Target, the Escherichia coli regulatory protein AriR: MLEDTTIHNAITDKALSSYFRSSGNLLEEESAVLGQAVTNLMLSGDNVNNKNIILSLIHSLETTNDILKADVIRKTLEIVLRYTADDM

Starting antibody Fv: VH: EVQLVQSGAEVKKPGESLKISCKGSGYTFTNYFIGWVRQMPGKGLEWMGYIWTLVDYIRYSEKFKVQVTISADKSISTAYLQWSSLKASDTAMYYCARSEMRGGWPQPFDVWGQGTLVTVSS VL: DIVMTQTPLSLSVTPGQPASISCRSSQSLDSIDGSAFLHWYLQKPGQSPQLLIYEGSNRDSGVPDRFSGSGSGTDFTLKISRVEAEDVGVYYCMQTFQLPLTFGQGTKVEIK

Modelled complex:
């Protein structure tokens, strides 16, 4: 089990990390999805950058049959894309 | 104005290799998937696969995954479809089309290339 | 794979008369928001496909309002209120609900 501080410290994009930390309960489900993606990347030894987070979230979408869970993953992915879209 | 411009028609023999191209302009290339769609003569549309260069994400239809390679060079906003060894059954029109990535989900293809006719005959 | 089944496969229409094309999917295409991952294309003779309707019922930019899409779940309909000569071609539904992306077989619309 990884602590919330450990997850946020692992995220390379500090603006992305700060956005989720500052959201309080507004993004509770999305933060949980992000946390799981970060944890999976850390356990596999991959860099925890925005592009790997995006790829992890897409792979989660590909394997879920639950439309409610998929919606949360899509909303999380949309936020990460916002912090990534201007980065070639 | 958003455009996808494909390389010209090809006439090839069985066993030859081929790489066809799709160049995007008028938009941020890395924000969109480029998909490849086959249309055999007189037949319907078949999705072959797509590529999203932002994260180097490539997916194939199972039917095509061992038959073709999808790639891209984002520095020149160009996607590619290539065969290592063509067969007569590869004779078809090949379209590229872009799909916006919105909410982590590919959107419908909104802009299509003009198509590349590939004819493979002995 | 999600199978997309169109009916009819061919349609011959007197100019000015309505046309209706059905698309049925092997599983629901609905999003939570009530829109569907179902889209309609027209391929005019000798041309590339062009997007007509996205997400079940939304007309793409520049598409005349005589085209309308409806339906949900597994059953979708494209309607043309008054068919014109420029509407001839093959109409395809396509789903983006899951990979692989799949098209219907196409419905050829002709003028009698």
């Amino acid at each position: 089990m990884l602590e919330d501080t450990t997850i946020h410290n692992a995220i390379t994009d500090k603006a992305l990390s700060s956005y989720f930390r500052s959201s309080g309960n507004l993004l509770e489900e999305e933060s949980a999805v992000l946390g799981q993606a970060v944890t999976n990347l850390m356990l596999s030894g991959d860099n925890v950058n925005n592009k790997n987070i995006i790829l992890s979230l897409i792979h989660s979408l590909e394997t879920t049959n639950d439309i409610l869970k998929a919606d949360v993953i899509r909303k999380t992915l949309e936020i990460v894309l916002r912090y990534t879209a201007d980065d070639m | 104005e958003v455009q996808l411009v494909q390389s010209g028609a090809e006439v090839k023999k069985p066993g030859e290799s081929l790489k066809i191209s799709c160049k995007g302009s008028g938009y941020t290339f890395t924000n969109y998937f480029i998909g490849w769609v086959r249309q055999m003569p007189g037949k319907g549309l078949e999705w072959m696969g797509y590529i999203w260069t932002l994260v180097d994400y490539i997916r194939y239809s199972e039917k095509f995954k061992v038959q073709v390679t999808i790639s891209a060079d984002k520095s020149i906003s160009t996607a590619y479809l290539q065969w290592s060894s063509l067969k007569a059954s590869d004779t078809a029109m090949y379209y590229c089309a872009r799909s916006e990535m919105r909410g982590g989900w590919p959107q419908p293809f909104d802009v299509w290339g003009q198509g590349t006719l590939v004819t493979v005959s002995s | 794979d999600i199978v997309m089944t169109q009916t009819p496969l061919s349609l011959s229409v007197t100019p000015g008369q309505p046309a209706s094309i059905s698309c049925r999917s092997s599983q629901s295409l609905d999003s939570i928001d009530g829109s569907a991952f179902l889209h309609w294309y027209l391929q005019k003779p000798g041309q590339s496909p062009q997007l007509l309707i996205y997400e079940g019922s939304n007309r793409d930019s520049g598409v005349p309002d005589r085209f309308s899409g409806s339906g949900s779940g597994t059953d979708f309909t494209l309607k043309i209120s008054r068919v014109e000569a420029e509407d001839v071609g093959v109409y395809y539904c396509m789903q983006t609900f899951q990979l692989p992306l799949t098209f219907g077989q196409g419905t050829k619309v002709e003028i009698k």

The site is largely helical. Heavy W52, V55 and Y57 in CDR-H2 cover a hydrophobic patch formed by target I54, L55, I58 and L81, and heavy R59 pairs with target E62. CDR-H3 reaches target R74, while CDR-L1 meets target I67, L68 and D71.

Binder residues are labelled heavy or light and numbered sequentially along each chain. All structures and outcomes here are computed, and none is measured.

## Variant 1

Gain, loss or no change from heavy W105Y + light I32L + S35I? Heavy W105 rests on target L61 and R74, light I32 covers target I67, L68 and D71, and light S35 has no stable contact.

Prediction: Essentially no change, so the start remains the running best. Heavy Y105 keeps only target R74, while light L32 keeps all its partners. New CDR-H3 backbone hydrogen bonds to target R74 and E78 may offset lost contacts, including some in CDR-H2.

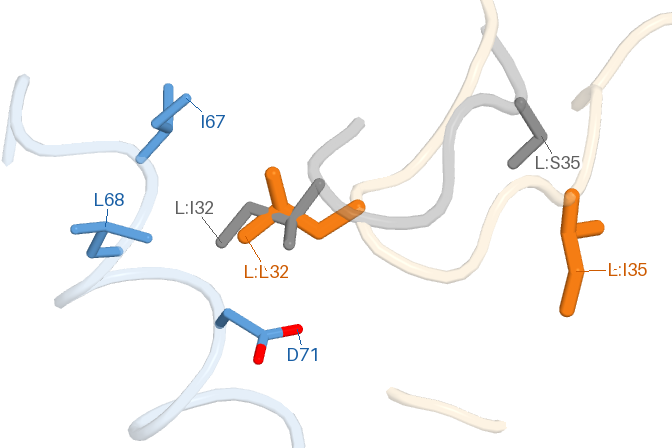
Light I32L + S35I by target I67, L68 and D71, with old side chains gray, new ones orange and target residues blue. Each close-up shows one of several predicted models, with close polar atoms joined by dashes; the text counts only contacts that most of the models share.

## Variant 2

Does heavy E100I + G103L + W105Y + light I32L favour or disfavour binding? In CDR-H3, E100 has no stable contact and G103 grazes target R74 and E78; the other substitutions repeat from variant 1.

Prediction: It favours binding and becomes the running best. The backbones of heavy L103 and G104 bond to target E78 and R74, and heavy I100 stays unengaged. These contacts resemble variant 1's and do not explain the gain, though removing a negative charge may suit this acid-rich site.

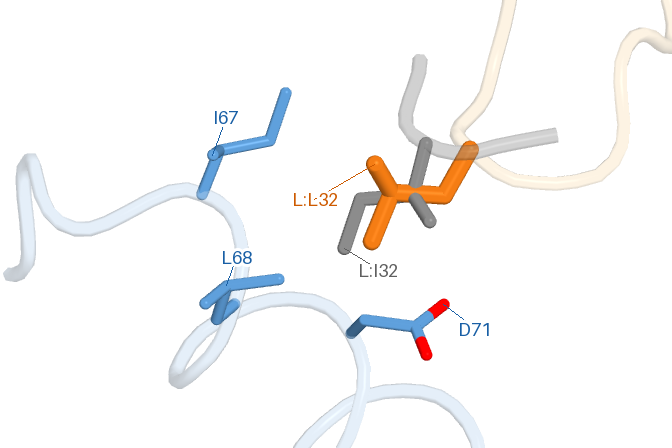
Light I32L beside target I67, L68 and D71.

## Variant 3

Relative to the running best, is heavy T28N + N31D + L103G a tighter or looser binder? In CDR-H1, T28 brushes target D86 and N31 skims target A85 to D87. Heavy L103 bonds to target E78.

Prediction: Looser. Heavy G103 preserves that backbone bond, but heavy N28 has no lasting contact and heavy D31 only grazes target A85. The nearby target aspartates may repel the added acid.

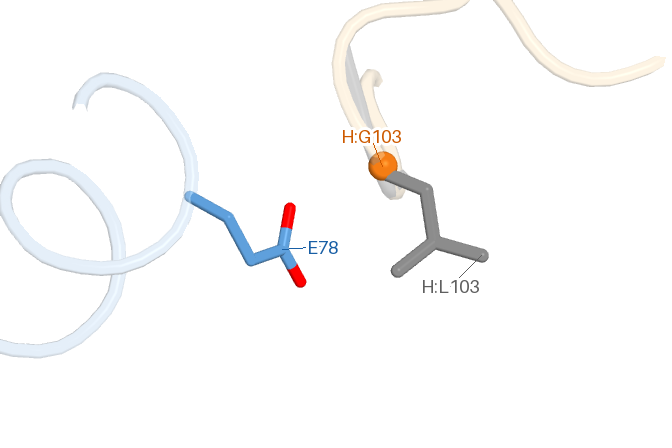
Heavy L103G beside target E78.

## Variant 4

Does heavy T28N + V55L + L103G help or harm binding? Alongside the two repeated substitutions, it replaces a valine lying against target K51, I54 and L55.

Prediction: Harms. Heavy L55 keeps those partners and heavy N28 bonds to target D87, while light L32 loses target I67. The larger side chain might nudge the Fv, but the contacts offer no clear cause.

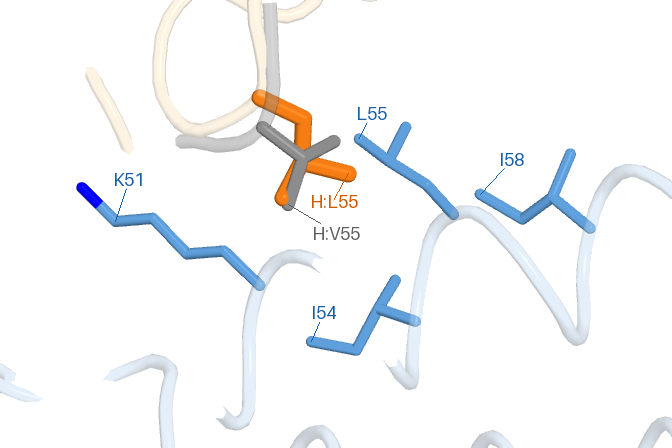
Heavy V55L among target K51, I54, L55 and I58.

## Variant 5

Gain, loss or no change from heavy W52V + R59K + Y105D? Heavy W52 covers target I58 and L81, heavy R59 forms a salt bridge with target E62, and heavy Y105 leans on target R74.

Prediction: A large loss. The binder cannot be placed reliably, so its new contacts are unknown. Giving up two aromatic rings probably removes much of the packing surface.

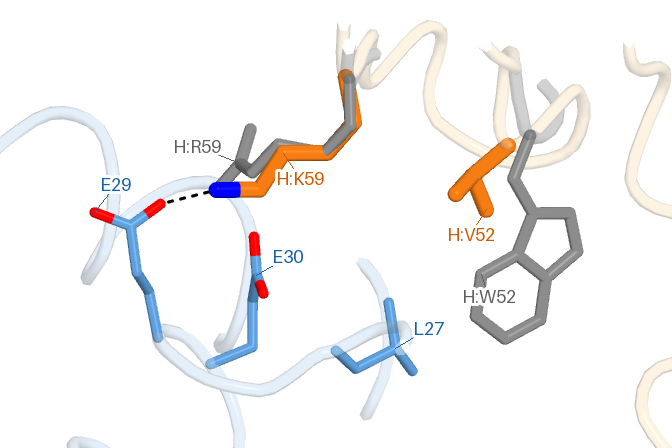
Heavy W52V + R59K with target L27, E29 and E30, the earlier binder overlaid on the new pose.

## Variant 6

Does heavy Y57I + M101I + R102H + G104W favour or disfavour binding? Heavy Y57 covers target L55 and I58 and bonds to target E62. In CDR-H3, M101 meets target L81, R102 grazes target E78, and the G104 backbone bonds to target R74.

Prediction: It strongly disfavours binding. The pose shifts, and heavy W104 lies against target R74, K75 and E78 and bonds to target D71. Heavy I57 lacks tyrosine's hydrogen bond, and heavy I101 and H102 make no steady contact. The tryptophan may win its contacts by displacing better ones, such as heavy Y105 on target R74.

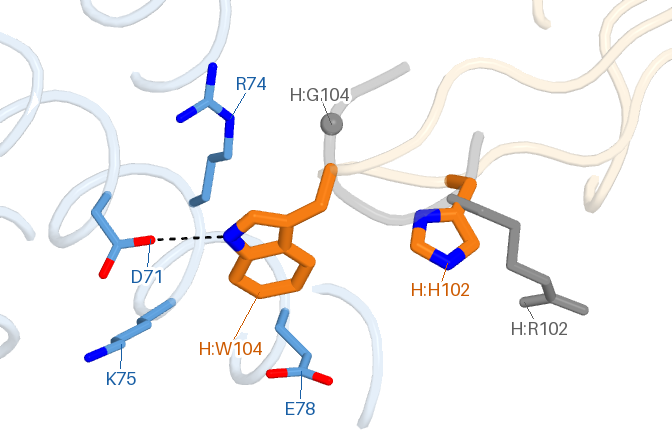
Heavy G104W + R102H with target D71, R74, K75 and E78, the earlier binder overlaid on the new pose.

## Variant 7

Is heavy N31K + L54E + G104Y tighter or looser than the running best? Heavy N31 skims the target's tail, heavy L54 rests on target T84, and heavy G104 bonds to target R74.

Prediction: Much looser, with no dependable pose. Bulk at heavy 104 is again a suspect, as is charge in place of the hydrophobic heavy L54.

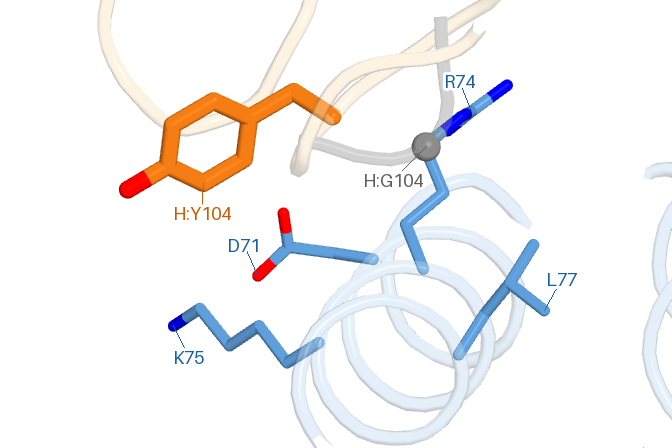
Heavy G104Y with target D71, R74, K75 and L77.

## Variant 8

Does heavy Y57M + R59K + M101F help or harm? Heavy Y57 and R59 both engage target E62, and heavy M101 touches target L81.

Prediction: Harms. Heavy K59 retains the salt bridge and heavy F101 adds target L77. Heavy M57 still covers target L55 and I58 but makes no bond to target E62, and heavy G104 loses its bond too. Extra hydrophobic contact seems a poor exchange for these hydrogen bonds.

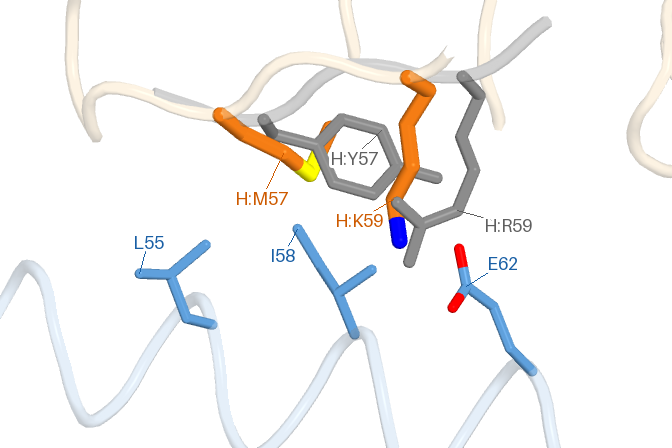
Heavy Y57M + R59K by target L55, I58 and E62.

## Variant 9

Gain, loss or no change from heavy M101Y + G104Q + light L32D? The heavy residues contact target L81 and R74 respectively, and light L32 covers target I67, L68 and D71.

Prediction: A large loss, and the docking is uncertain. Aspartate probably fits poorly against two hydrophobic residues and another acid, although either heavy substitution could contribute.

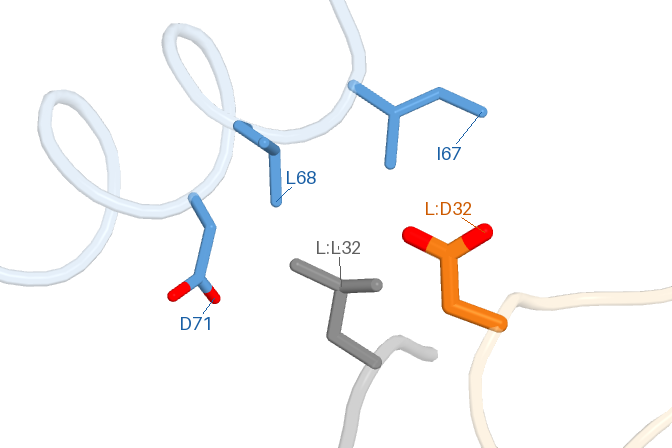
Light L32D with target I67, L68 and D71.

## Variant 10

Does heavy I100H + R102D + light S31D favour or disfavour binding? Heavy R102 lightly touches target E78, and the others lack steady contacts.

Prediction: It strongly disfavours binding, leaving no trustworthy pose. The old contacts explain little, but charge reversal near target E78 could be repulsive.

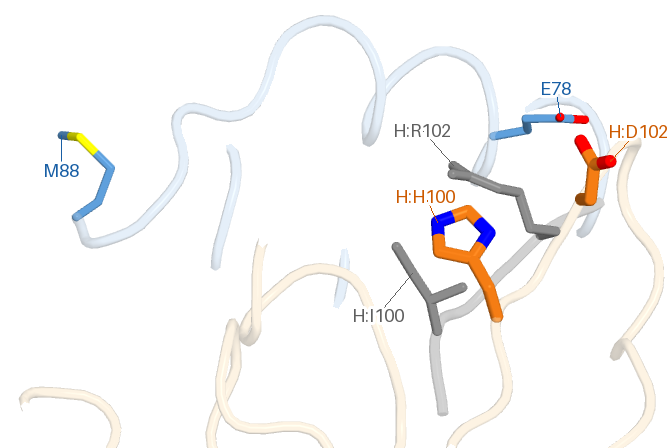
Heavy R102D + I100H with target E78 and M88.

## Variant 11

Is heavy T28N + L54I + L103G + light L32S tighter or looser than the running best? The heavy residues meet target D86 (faintly), T84 and E78 respectively, and light L32 covers target I67, L68 and D71.

Prediction: Much looser. Light S32 bonds to target D71 but leaves target I67 and L68, and heavy I54 trades target T84 for a backbone bond to target K51. Heavy G104 also loses its bond. New polar contacts, including CDR-H1 bonds to target D86, apparently cannot replace the lost packing.

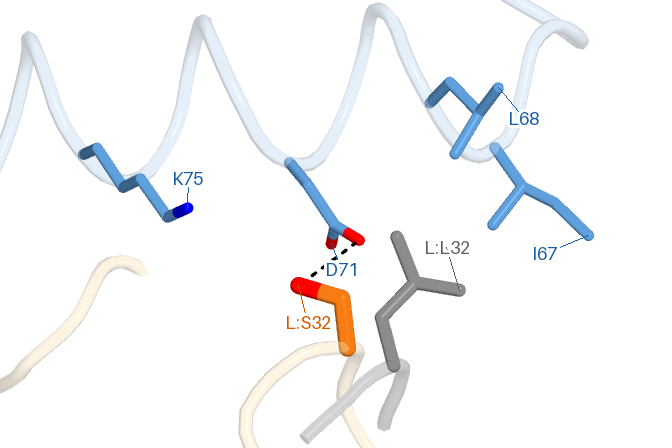
Light L32S with target I67, L68, D71 and K75.

## Variant 12

Does heavy W52F + L103G + light S35T help or harm? Heavy W52 spans target I58 and L81, heavy L103 bonds to target E78, and light S35 has no regular partner.

Prediction: Harms greatly. Heavy F52 reaches only target L81, and heavy G104 loses its bond while heavy G103 keeps its own. A single ring may be too small to bridge the patch.

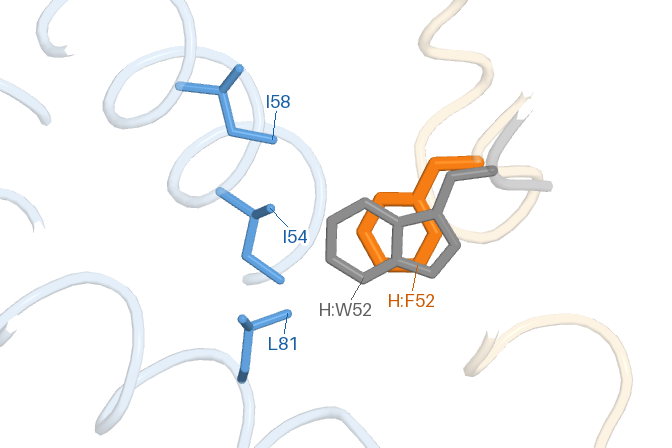
Heavy W52F by target I54, I58 and L81.

## Variant 13

Gain, loss or no change from light S31D + F37Y + L99A? None of these CDR-L1 and CDR-L3 residues steadily touches the target.

Prediction: Gain, and this becomes the running best. The new residues also lack steady contacts. Heavy L103 adds packing against target E78 and a backbone bond to target R74, while heavy M101 leaves target L81. This suggests an indirect effect on how CDR-H3 sits.

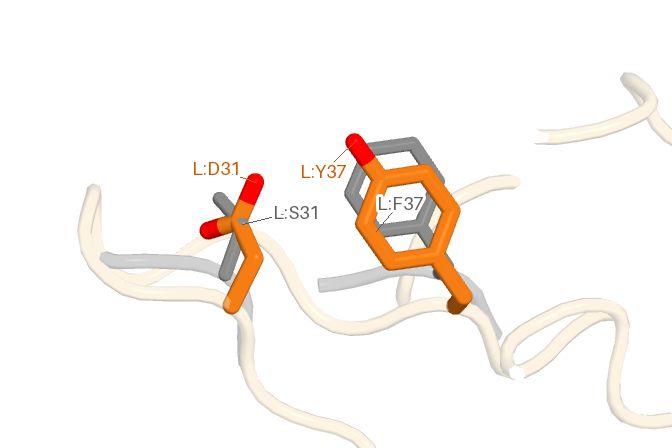
Light S31D + F37Y, with no target residue near enough to draw.

## Variant 14

Does heavy S99A + P106V + light D60F favour or disfavour binding? These CDR-H3 and CDR-L2 residues have no stable target partners.

Prediction: It favours binding, and all three substitutions carry forward. No new contact explains the gain; altered loop shape or overall charge might.

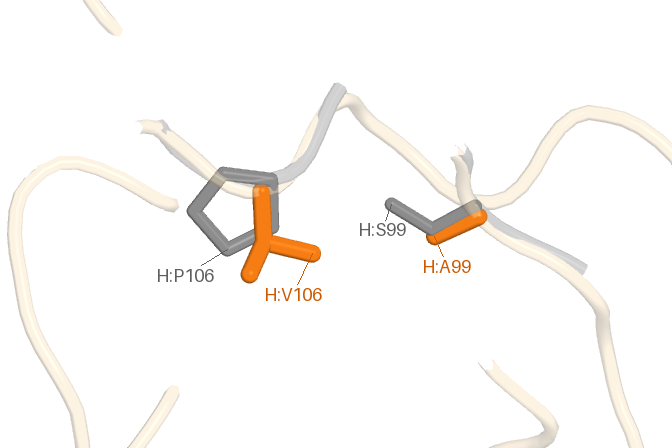
Heavy S99A + P106V, with no target residue within drawing range.

## Variant 15

Is heavy I100E + R102K + L103G + V106I tighter or looser than the running best? Heavy I100 now rests on target M88 and heavy L103 on target E78. Heavy R102 grazes both, and heavy V106 is unengaged.

Prediction: Looser. Heavy G103 retains only glancing contact, and the other new residues hold none. Glutamate at heavy 100 plausibly suits neither the hydrophobic target M88 nor its acidic neighbour D87.

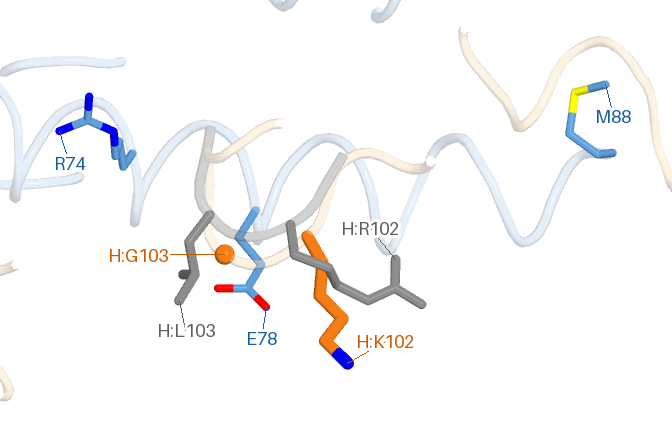
Heavy L103G + R102K with target R74, E78 and M88.

## Variant 16

Does heavy R102K + L103G + light D30L help or harm? It repeats the two substitutions beside target E78 and replaces a CDR-L1 residue without steady contacts.

Prediction: Neither, really, and the running best stands. Heavy G103 keeps the backbone bond to target E78, which needs no side chain. This points toward heavy I100E or V106I for variant 15's loss, unless light D30L compensates here.

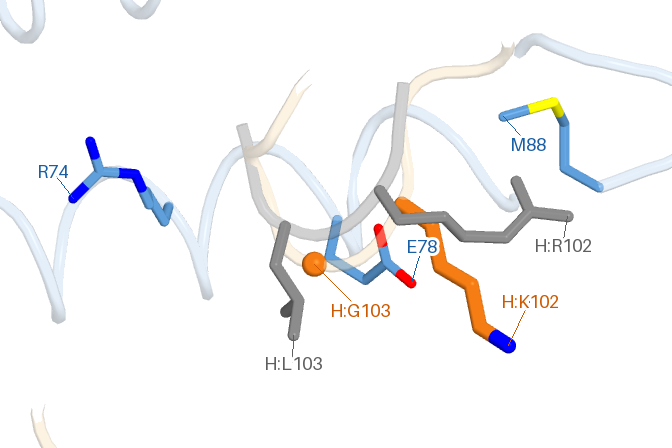
Heavy L103G + R102K near target R74, E78 and M88.

## Variant 17

Gain, loss or no change from heavy I100R + light S35I + N58K + A99G? Only heavy I100 has a steady partner, target M88.

Prediction: No appreciable change, so nothing carries forward. Heavy R100 keeps target M88 and forms a salt bridge with target D87. Lost hydrogen bonds from heavy T28 and Y105 may cancel the benefit.

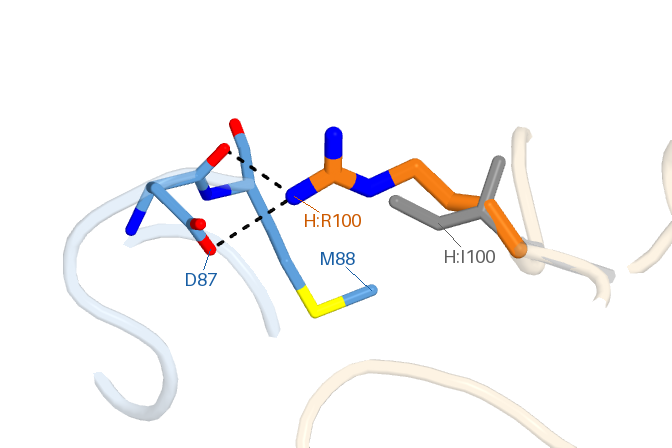
Heavy I100R beside target D87 and M88.

## Variant 18

Does heavy N31A + W52L + Y105D favour or disfavour binding? Heavy N31 touches target M88, heavy W52 covers target I54, I58 and L81, and heavy Y105 lies against and bonds to target R74.

Prediction: It strongly disfavours binding, and no reliable pose emerges. As in variant 5, losing both aromatics is the likely cause, though their contributions cannot be separated.

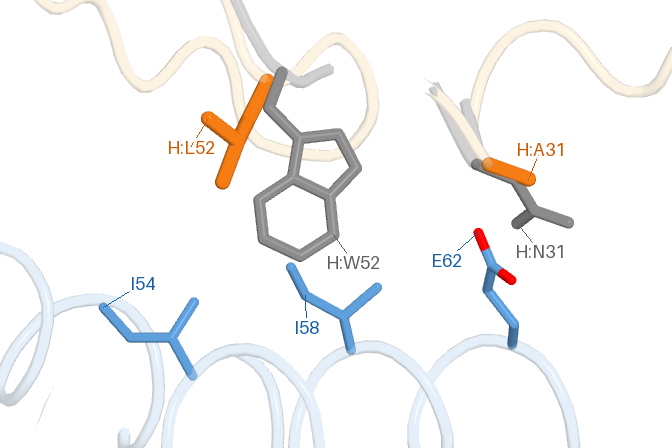
Heavy W52L + N31A with target I54, I58 and E62, the earlier binder overlaid on the new pose.

## What does AriR want from a binder?

Variant 14 is best overall, with far better predicted binding than the start and a confidently modelled interface. It carries heavy S99A + E100I + G103L + W105Y + P106V and light S31D + I32L + F37Y + D60F + L99A.

Its sequence: VH: EVQLVQSGAEVKKPGESLKISCKGSGYTFTNYFIGWVRQMPGKGLEWMGYIWTLVDYIRYSEKFKVQVTISADKSISTAYLQWSSLKASDTAMYYCARAIMRLGYVQPFDVWGQGTLVTVSS VL: DIVMTQTPLSLSVTPGQPASISCRSSQSLDDLDGSAYLHWYLQKPGQSPQLLIYEGSNRFSGVPDRFSGSGSGTDFTLKISRVEAEDVGVYYCMQTFQAPLTFGQGTKVEIK

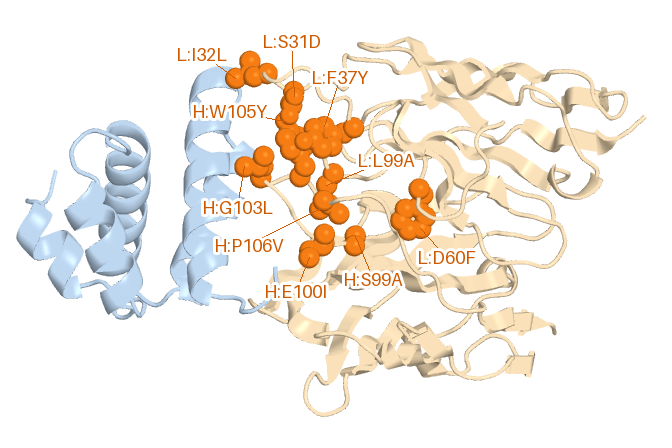
The final complex, with the target pale blue, the binder pale orange and side chains differing from the start as orange spheres.

The predictions favour a hydrophobic CDR-H2 face, with heavy W52, V55 and Y57 over target I54, L55, I58 and L81, and heavy L54 on target T84. At its edges, heavy D56 pairs with target K51, while the heavy Y57 hydroxyl and a positive charge at heavy 59 hold target E62.

They also favour a CDR-H3 backbone close to target R74 and E78, with glycine at heavy 104 and an aromatic at heavy 105. Heavy M101 covers target L77, isoleucine or arginine at heavy 100 suits target M88, and leucine or isoleucine at light 32 suits target I67 and L68.

They argue against shrinking heavy W52, enlarging heavy G104, losing the heavy Y57 hydroxyl, making light 32 polar, or placing acids at heavy 31, 54, 100, 102 or 105. Because every variant combines substitutions, each preference remains an inference.